Biochemist: The starting design is a 75-residue minibinder: NKKKKKRAVTQLLFYALLLDAYENGKISDEEFDKLEEKKDEVENDEDLFFELAKIMKISGDEAKKTYDKYMKELQ

Its target is a bacterial SCP2 domain-containing protein: MTSIFNKKKDKIISKALQLVANILINDYGKLVEFVVNSKDKTIFLKVLLKGEKEALKINFLNYSIVTECQNTYFQFDSIKTSREWINVFCNKKLPDILKKNKIQIPGYIAAPINSIL

Folding the sequences together gives this model.
């Protein structure tokens, strides 16, 4: 039976990841909606980019938080957005060095984030 | 800016401790909900972090050392 504990844990994870998302997008736009499914490892969000009239819808599939050397990353298998050119750009088969499947988390919040996840 | 970064780190530390308190049975379902709601209402996240640390029976010195450790990484 999925317990009330799992619901509370998901709520905290969602709030923590939302804080990170706000930090990452602050210079580019405003976070309008943020939803985490920690069981399926998916994140849905809406961002109203500066200068735009319609929010950009973004889905991250199969996310994880990984640490490599001294850097912490938000990693994902694929991204789906409401802008098709972004989908094409982000999901191209590229050499590993050019792949766009992870985002570095600022160092000053990496340790607190890791203690939650 | 530094004030914004401090607030973000403080909020994350509170959430980490809140989840730890709940997982270890130190607070009830109702206390969890109350503390979470209080977090959304207060301006001073620092006070709330230390209040929760006290509930967890973490000494004031230990809680302060943990807090200061993460705050130094902002520099």
């Amino acid at each position: 039976m999925t317990s009330i504990f799992n619901k509370k844990k998901d709520k905290i994870i969602s709030k923590a990841l939302q804080l990170v998302a706000n930090i990452l997008i602050n210079d580019y736009g405003k976070l309008v909606e943020f939803v985490v499914n920690s069981k399926d490892k998916t994140i849905f969000l809406k961002v109203l980019l500066k200068g735009e009239k319609e929010a950009l819808k973004i889905n991250f599939l199969n996310y994880s938080i990984v640490t490599e050397c001294q850097n912490t990353y938000f990693q994902f298998d694929s991204i789906k957005t409401s802008r098709e050119w972004i989908n094409v750009f982000c999901n191209k088969k590229l050499p590993d060095i050019l792949k766009k499947n992870k985002i570095q988390i600022p160092g000053y919040i990496a340790a607190p984030i890791n203690s939650i996840l | 800016n530094k004030k914004k970064k401090k607030r973000a780190v403080t909020q994350l530390l509170f959430y980490a401790l809140l989840l730890d308190a709940y997982e270890n049975g130190k607070i009830s379902d109702e206390e969890f909900d109350k503390l979470e709601e209080k977090k959304d209402e207060v301006e001073n996240d620092e006070d709330l972090f230390f209040e929760l640390a006290k509930i967890m029976k973490i000494s004031g010195d230990e809680a302060k050392k943990t807090y200061d450790k993460y705050m130094k990484e902002l520099q």

How does it sit?

Structural biologist: Binder helix 1 lies across target Ile12, Leu19 and Pro112, helix 2 offers acidic side chains to target Lys8, Lys11 and Lys15, and helix 4 meets target Ala111 and Pro112. All structures and outcomes here are predicted, not measured. Let's spell out binder residues and keep three-letter names for the target's.

Biochemist: Aspartate 29 touches Lys8; glutamate 36 touches Lys15 and salt-bridges Lys11. Would changing aspartate 29 to tyrosine and glutamate 36 to lysine reinforce the interaction?

Structural biologist: No, it is likely undermined severely. No reliable pose emerges, perhaps because the target's lysines repel the new one.

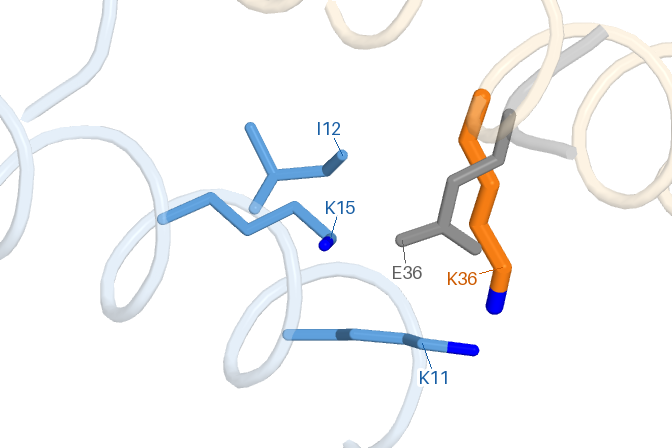
Glutamate 36 (gray) to lysine (orange), overlaid on the earlier pose, with target Lys11 and Lys15 (blue). Only one of the repeated predictions is pictured each time, with dashes for its possible hydrogen bonds; the description keeps to bonds found in a majority of the models.

Biochemist: Tyrosine 15 lies against Ile12, Lys15 and Leu19. Does tyrosine 15 to threonine, with aspartate 29 to asparagine beside Lys8, reduce the hold?

Structural biologist: No, the predicted hold is about the same. Threonine meets Ala16 and asparagine leaves Lys8; new helix 1 contacts with Val20 and Ile23 may compensate.

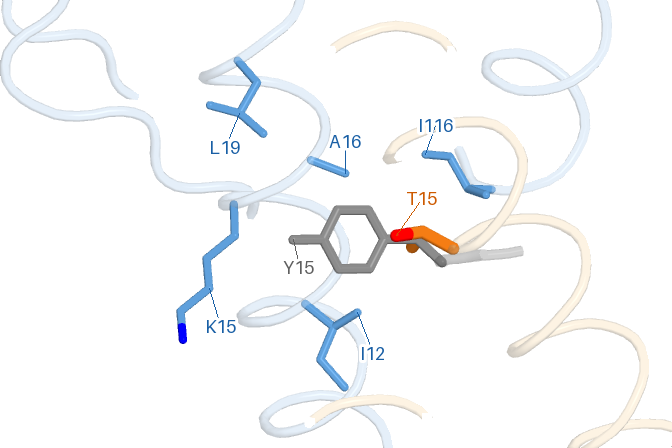
Tyrosine 15 to threonine, with target Ile12, Lys15 and Ala16.

Biochemist: Tyrosine 70 rests on Ala111 and Pro112. Does tyrosine 70 to phenylalanine, with glutamate 36 to arginine beside Lys11, undermine what already works?

Structural biologist: Yes, badly, in the prediction. The binder again finds no dependable placement, suggesting that positive charge suits position 36 poorly.

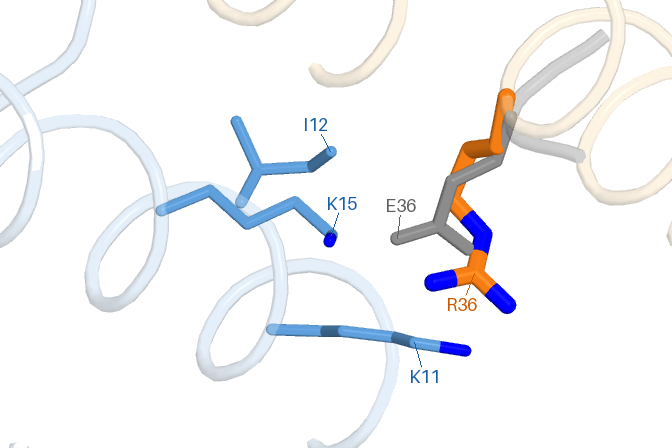
Glutamate 36 to arginine, overlaid on the earlier pose, with target Lys11 and Lys15.

Biochemist: Lysine 39 has no lasting target contact, and leucine 74, in a loop, touches Tyr108. Do lysine 39 to serine and leucine 74 to valine tighten binding?

Structural biologist: Yes, predicted binding is tighter, and this becomes the working design. Serine stays clear, valine grazes Tyr108, and tyrosine 15 gains Ala16. Glutamate 36 adds a salt bridge to Lys15, so the benefit may be indirect.

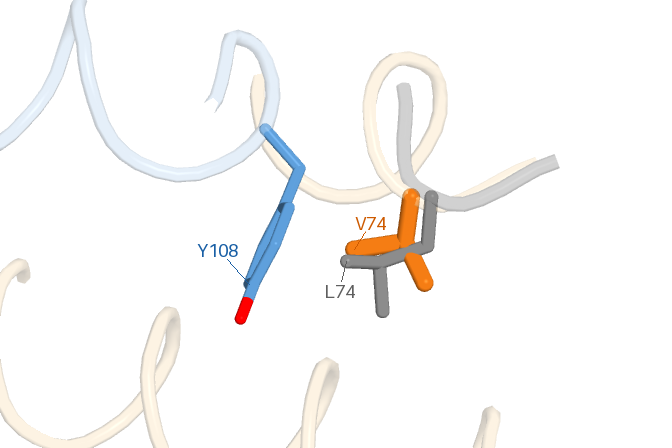
Leucine 74 to valine, with target Tyr108.

Biochemist: Alanine 16 touches Ile116, and tyrosine 70 now also hydrogen-bonds to Ser115. Would alanine 16 to lysine and tyrosine 70 to leucine reinforce the interaction?

Structural biologist: No, it is likely undermined. Lysine reaches Ser115, but leucine keeps none of tyrosine's contacts, which probably explains the loss.

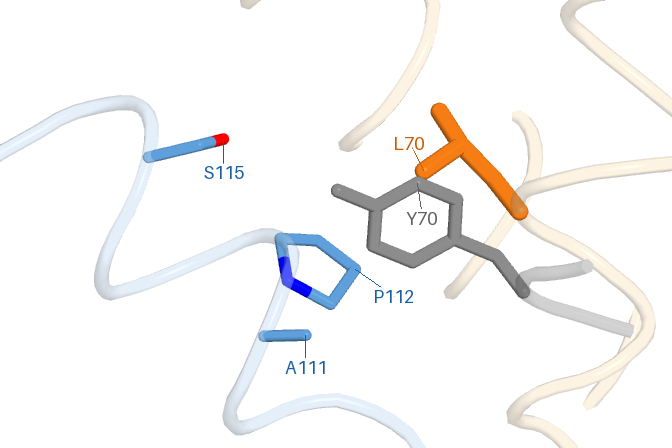
Tyrosine 70 to leucine, with target Ala111, Pro112 and Ser115.

Biochemist: Leucine 13 and tyrosine 70 both touch Pro112. Do leucine 13 to phenylalanine and tyrosine 70 to methionine loosen the hold?

Structural biologist: Yes, the modelled hold is reduced. Phenylalanine keeps Pro112 while methionine disengages; a flexible chain may substitute poorly for a ring against proline.

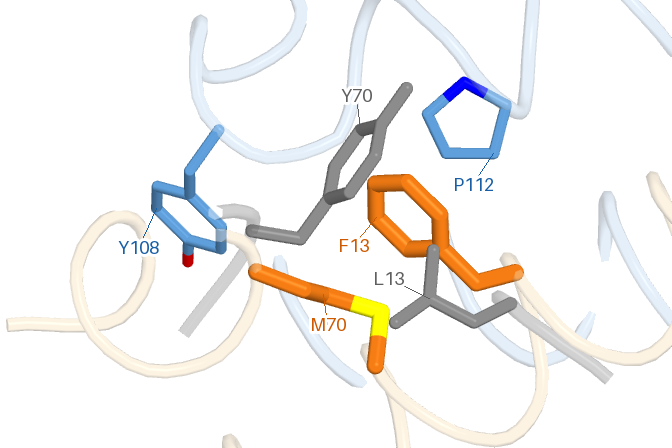
Tyrosine 70 to methionine and leucine 13 to phenylalanine, with target Tyr108 and Pro112, the old binder overlaid on the new pose.

Biochemist: Leucine 19 sits against Lys9 and Ile12, and valine 74 grazes Tyr108. Do leucine 19 to tyrosine and valine 74 to tryptophan undermine the working design?

Structural biologist: Yes, the predicted loss is large. Tryptophan spreads over Tyr108, Ala111 and Pro112, but tyrosine gives up Ile12, possibly fitting worse than branched leucine.

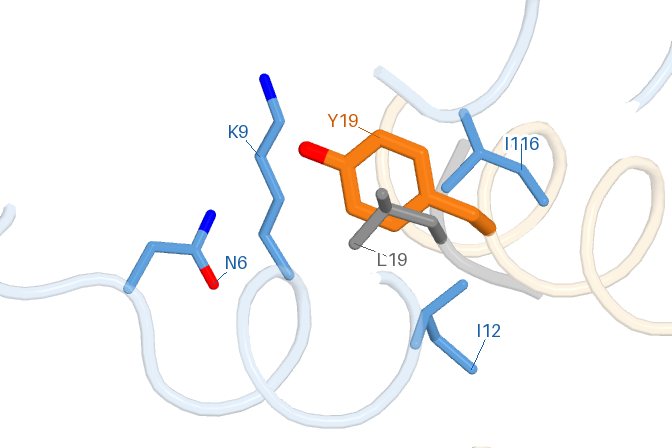
Leucine 19 to tyrosine, with target Lys9 and Ile12.

Biochemist: Phenylalanine 32 covers Lys8 and Ile12; aspartate 40 salt-bridges Lys15. Is binding tighter after changing phenylalanine 32 to serine and aspartate 40 to methionine?

Structural biologist: No, computed binding is far weaker. Both replacements only brush those partners, presumably sacrificing hydrophobic cover and charge pairing together.

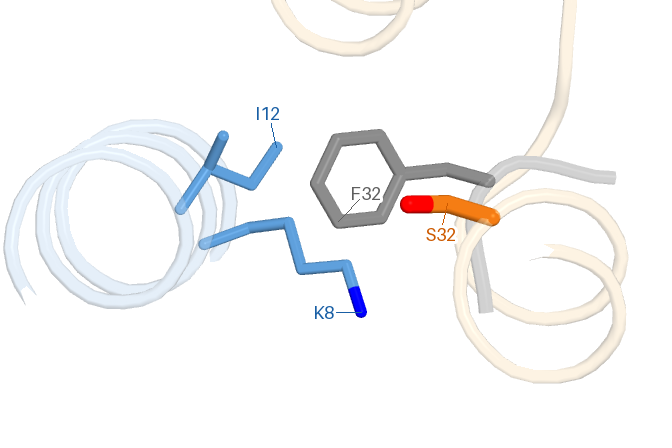
Phenylalanine 32 to serine, with target Lys8 and Ile12.

Biochemist: Lysine 5 touches Tyr108; tyrosine 22 touches Phe5 and Lys8. Would lysine 5 to isoleucine and tyrosine 22 to glutamate reinforce the interaction?

Structural biologist: No, it is expected to weaken greatly. Both keep their partners and isoleucine adds Ile23, but valine 9 loses Tyr108. Glutamate's charge may sit poorly against Phe5.

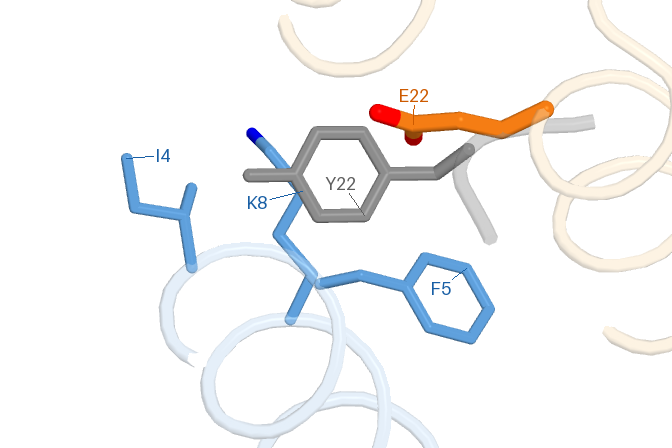
Tyrosine 22 to glutamate, with target Phe5 and Lys8.

Biochemist: At that same patch, take tyrosine 22 to phenylalanine, plus asparagine 24 to glutamine at a position without steady contact. Is the hold reduced?

Structural biologist: No, the predicted hold is essentially unaffected, so neither change is kept. Phenylalanine adds Ile4 and glutamine stays free. Aspartate 29 gains a salt bridge to Lys8 while glutamate 23 loses one to Lys9, perhaps an even trade.

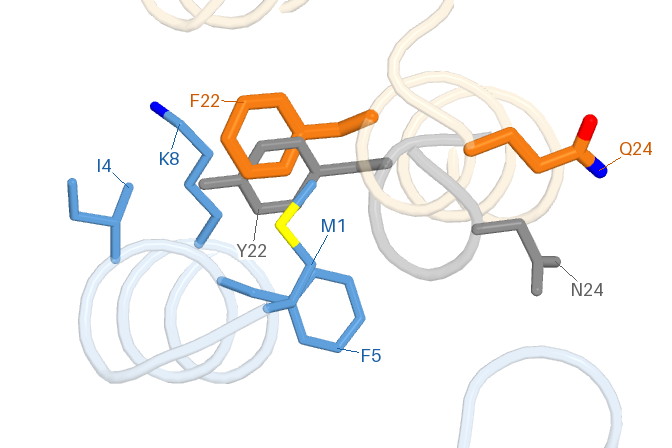
Tyrosine 22 to phenylalanine and asparagine 24 to glutamine, with target Ile4, Phe5 and Lys8.

Biochemist: Glutamine 11 touches Leu19. Does glutamine 11 to methionine, with phenylalanine 32 to glutamine over Lys8 and Ile12, undermine the working design?

Structural biologist: Yes, it is predicted to. Methionine adds Val20, and glutamine keeps both partners, hydrogen-bonding to Lys8. However, leucine 12 loses Ala16 and Leu19, so poorer hydrophobic packing may outweigh those gains.

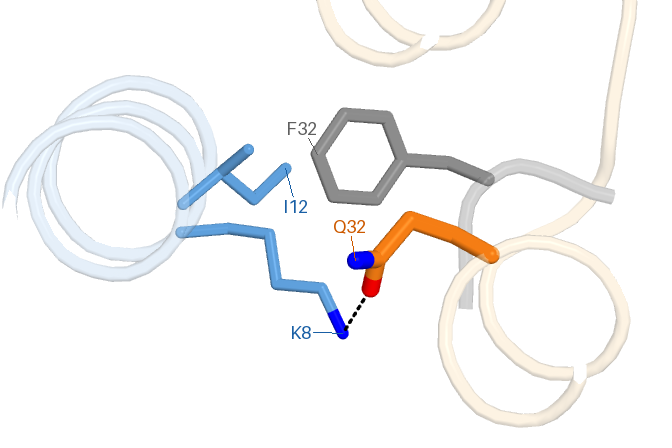
Phenylalanine 32 to glutamine, with target Lys8 and Ile12.

Biochemist: Do leucine 19 to phenylalanine, at the Lys9 and Ile12 contact, and valine 74 to alanine, beside Tyr108, tighten binding?

Structural biologist: No, modelled binding is much weaker. Phenylalanine adds Phe5 and alanine touches Tyr108. Glutamate 23 loses its bridge to Lys9, but that is tolerated elsewhere, so the contacts leave this drop unexplained.

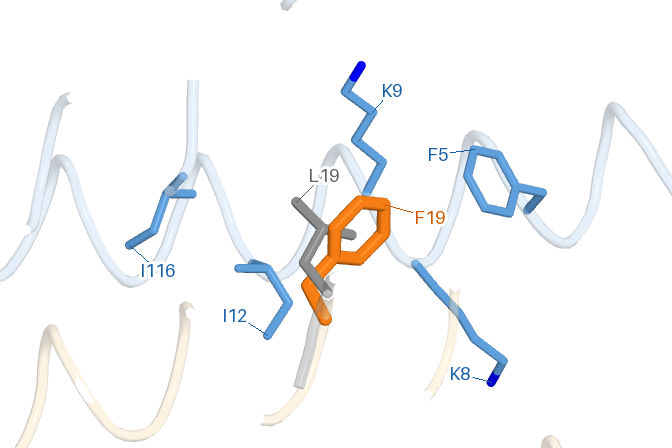
Leucine 19 to phenylalanine, with target Phe5, Lys9 and Ile12.

Biochemist: Tyrosine 15 now spans Ile12, Lys15 and Ala16. Would tyrosine 15 to valine, with valine 74 to tryptophan beside Tyr108, reinforce the interaction?

Structural biologist: No, it is likely undermined severely. Valine keeps only Ile12, and tryptophan rests on Tyr108. Since similarly small threonine can be tolerated at position 15, tryptophan's bulk may share the blame.

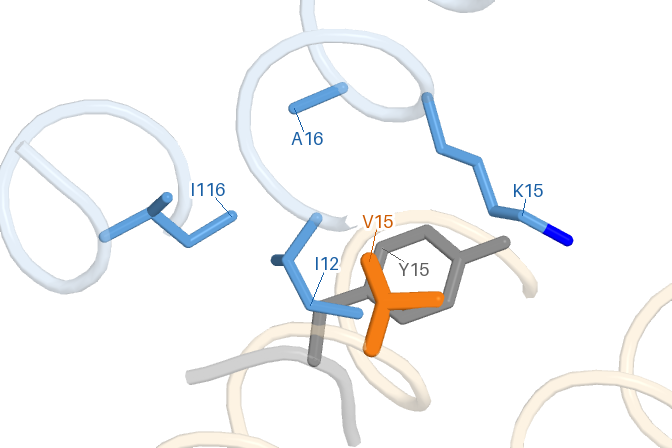
Tyrosine 15 to valine, with target Ile12, Lys15 and Ala16.

Biochemist: Consider phenylalanine 32 to aspartate and tyrosine 70 to arginine, replacing the rings on Ile12 and Pro112. Does the hold suffer?

Structural biologist: Yes, the computed hold is reduced. Aspartate bridges to Lys8 as aspartate 33 loses that pairing, and arginine keeps only Ala111. Charges seem to replace these rings poorly.

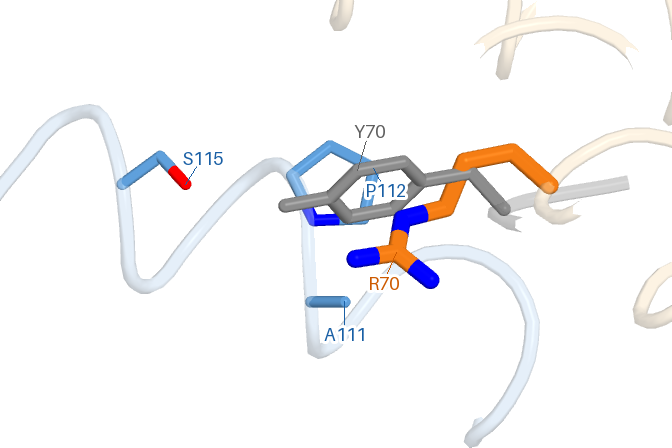
Tyrosine 70 to arginine, with target Ala111, Pro112 and Ser115.

Biochemist: Leucine 13 touches Pro112; glutamate 36 bridges Lys11 and Lys15. Do leucine 13 to phenylalanine and glutamate 36 to aspartate undermine the working design?

Structural biologist: Yes, predicted binding falls. Phenylalanine keeps Pro112, though tyrosine 70 loses it. Aspartate retains both bridges but not the packing, so length may matter alongside charge.

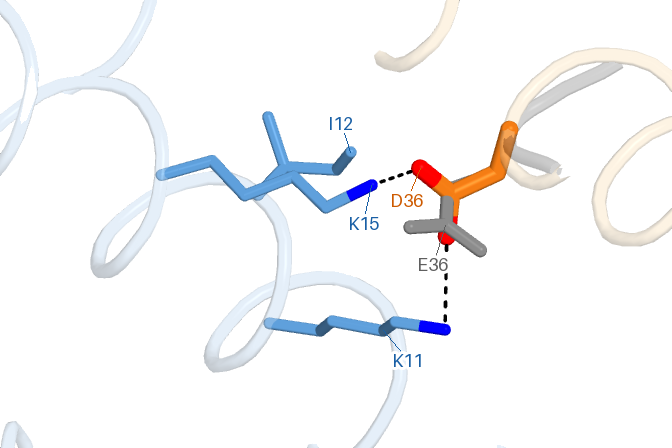
Glutamate 36 to aspartate, with target Lys11 and Lys15.

Biochemist: Alanine 16 touches Ile116; tyrosine 22 touches Phe5 and Lys8. Do alanine 16 to lysine and tyrosine 22 to phenylalanine tighten binding?

Structural biologist: Yes, predicted binding is tighter, and both join the working design. Lysine reaches Ser115, phenylalanine adds Ile4, and aspartate 29 bridges to Lys8, though glutamate 23 loses Lys9. Broader coverage may help, but neither change can be credited alone.

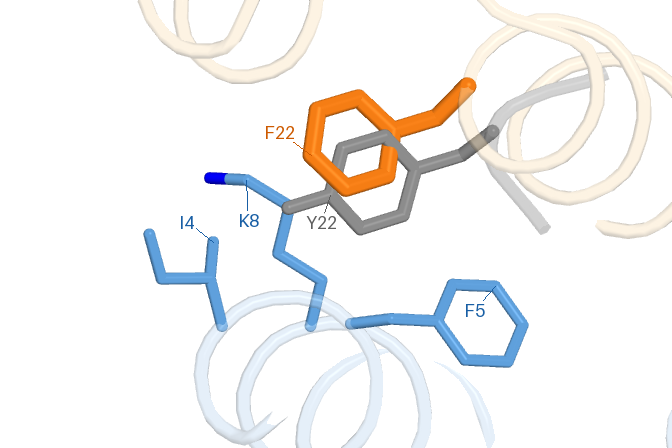
Tyrosine 22 to phenylalanine, with target Ile4, Phe5 and Lys8.

Biochemist: Leucine 19 now touches Phe5, Lys9 and Ile12, while glutamate 36 keeps both bridges. Do leucine 19 to phenylalanine and glutamate 36 to histidine reduce the hold?

Structural biologist: Yes, the modelled hold weakens. Phenylalanine trades Phe5 and Ile12 for Lys8, and histidine merely touches Lys15. Losing the bridges probably contributes.

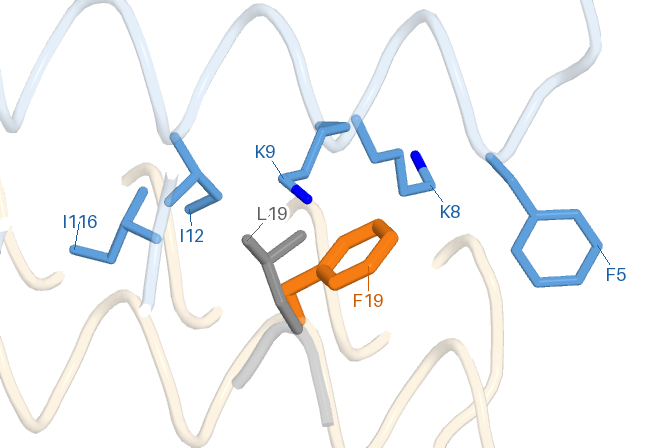
Leucine 19 to phenylalanine, with target Phe5, Lys8, Lys9 and Ile12.

Biochemist: Tyrosine 15 touches Ile12 and Lys15; aspartate 29 pairs with Lys8. Do tyrosine 15 to glutamine and aspartate 29 to lysine undermine the working design?

Structural biologist: Yes, the predicted loss is large. No trustworthy pose remains, plausibly because the new lysine repels Lys8.

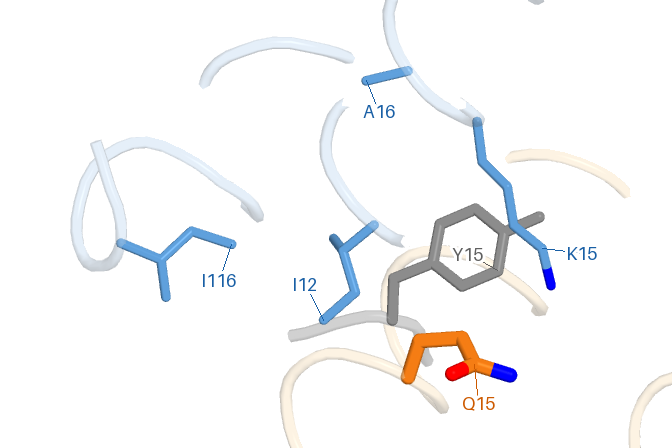
Tyrosine 15 to glutamine, with target Ile12 and Lys15.

Biochemist: Which design is best overall?

Structural biologist: The one carrying lysine 16, phenylalanine 22, serine 39 and valine 74. It has a confidently modelled interface and is predicted to be far better than the start: NKKKKKRAVTQLLFYKLLLDAFENGKISDEEFDKLEEKSDEVENDEDLFFELAKIMKISGDEAKKTYDKYMKEVQ

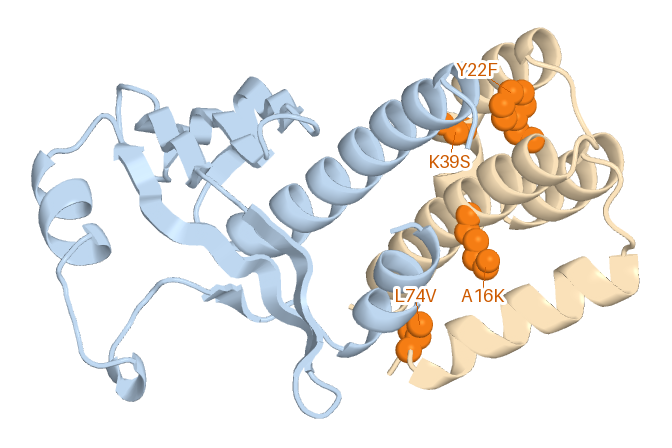
The final complex, target pale blue and binder pale orange, with changed side chains as orange spheres.

Biochemist: What does this target want from a binder?

Structural biologist: The changes come in pairs, so single-position lessons are inferences. The predictions favor a hydrophobic center: leucine 12 against Leu19, Ile109 and Ile113, with tyrosine 15, leucine 19 and phenylalanine 32 around Ile12. They also favor an aromatic ring at 22 against Phe5, best as phenylalanine paired with lysine 16, and tyrosine 70 on Pro112. Along helix 2, they favor aspartates 29 and 33 facing Lys8, and glutamate 36 reaching Lys11 and Lys15. They disfavor positive charge at 29 or 36, polar residues at 32, aromatic rings at 13 or 19, tryptophan at 74, and replacing tyrosine 70.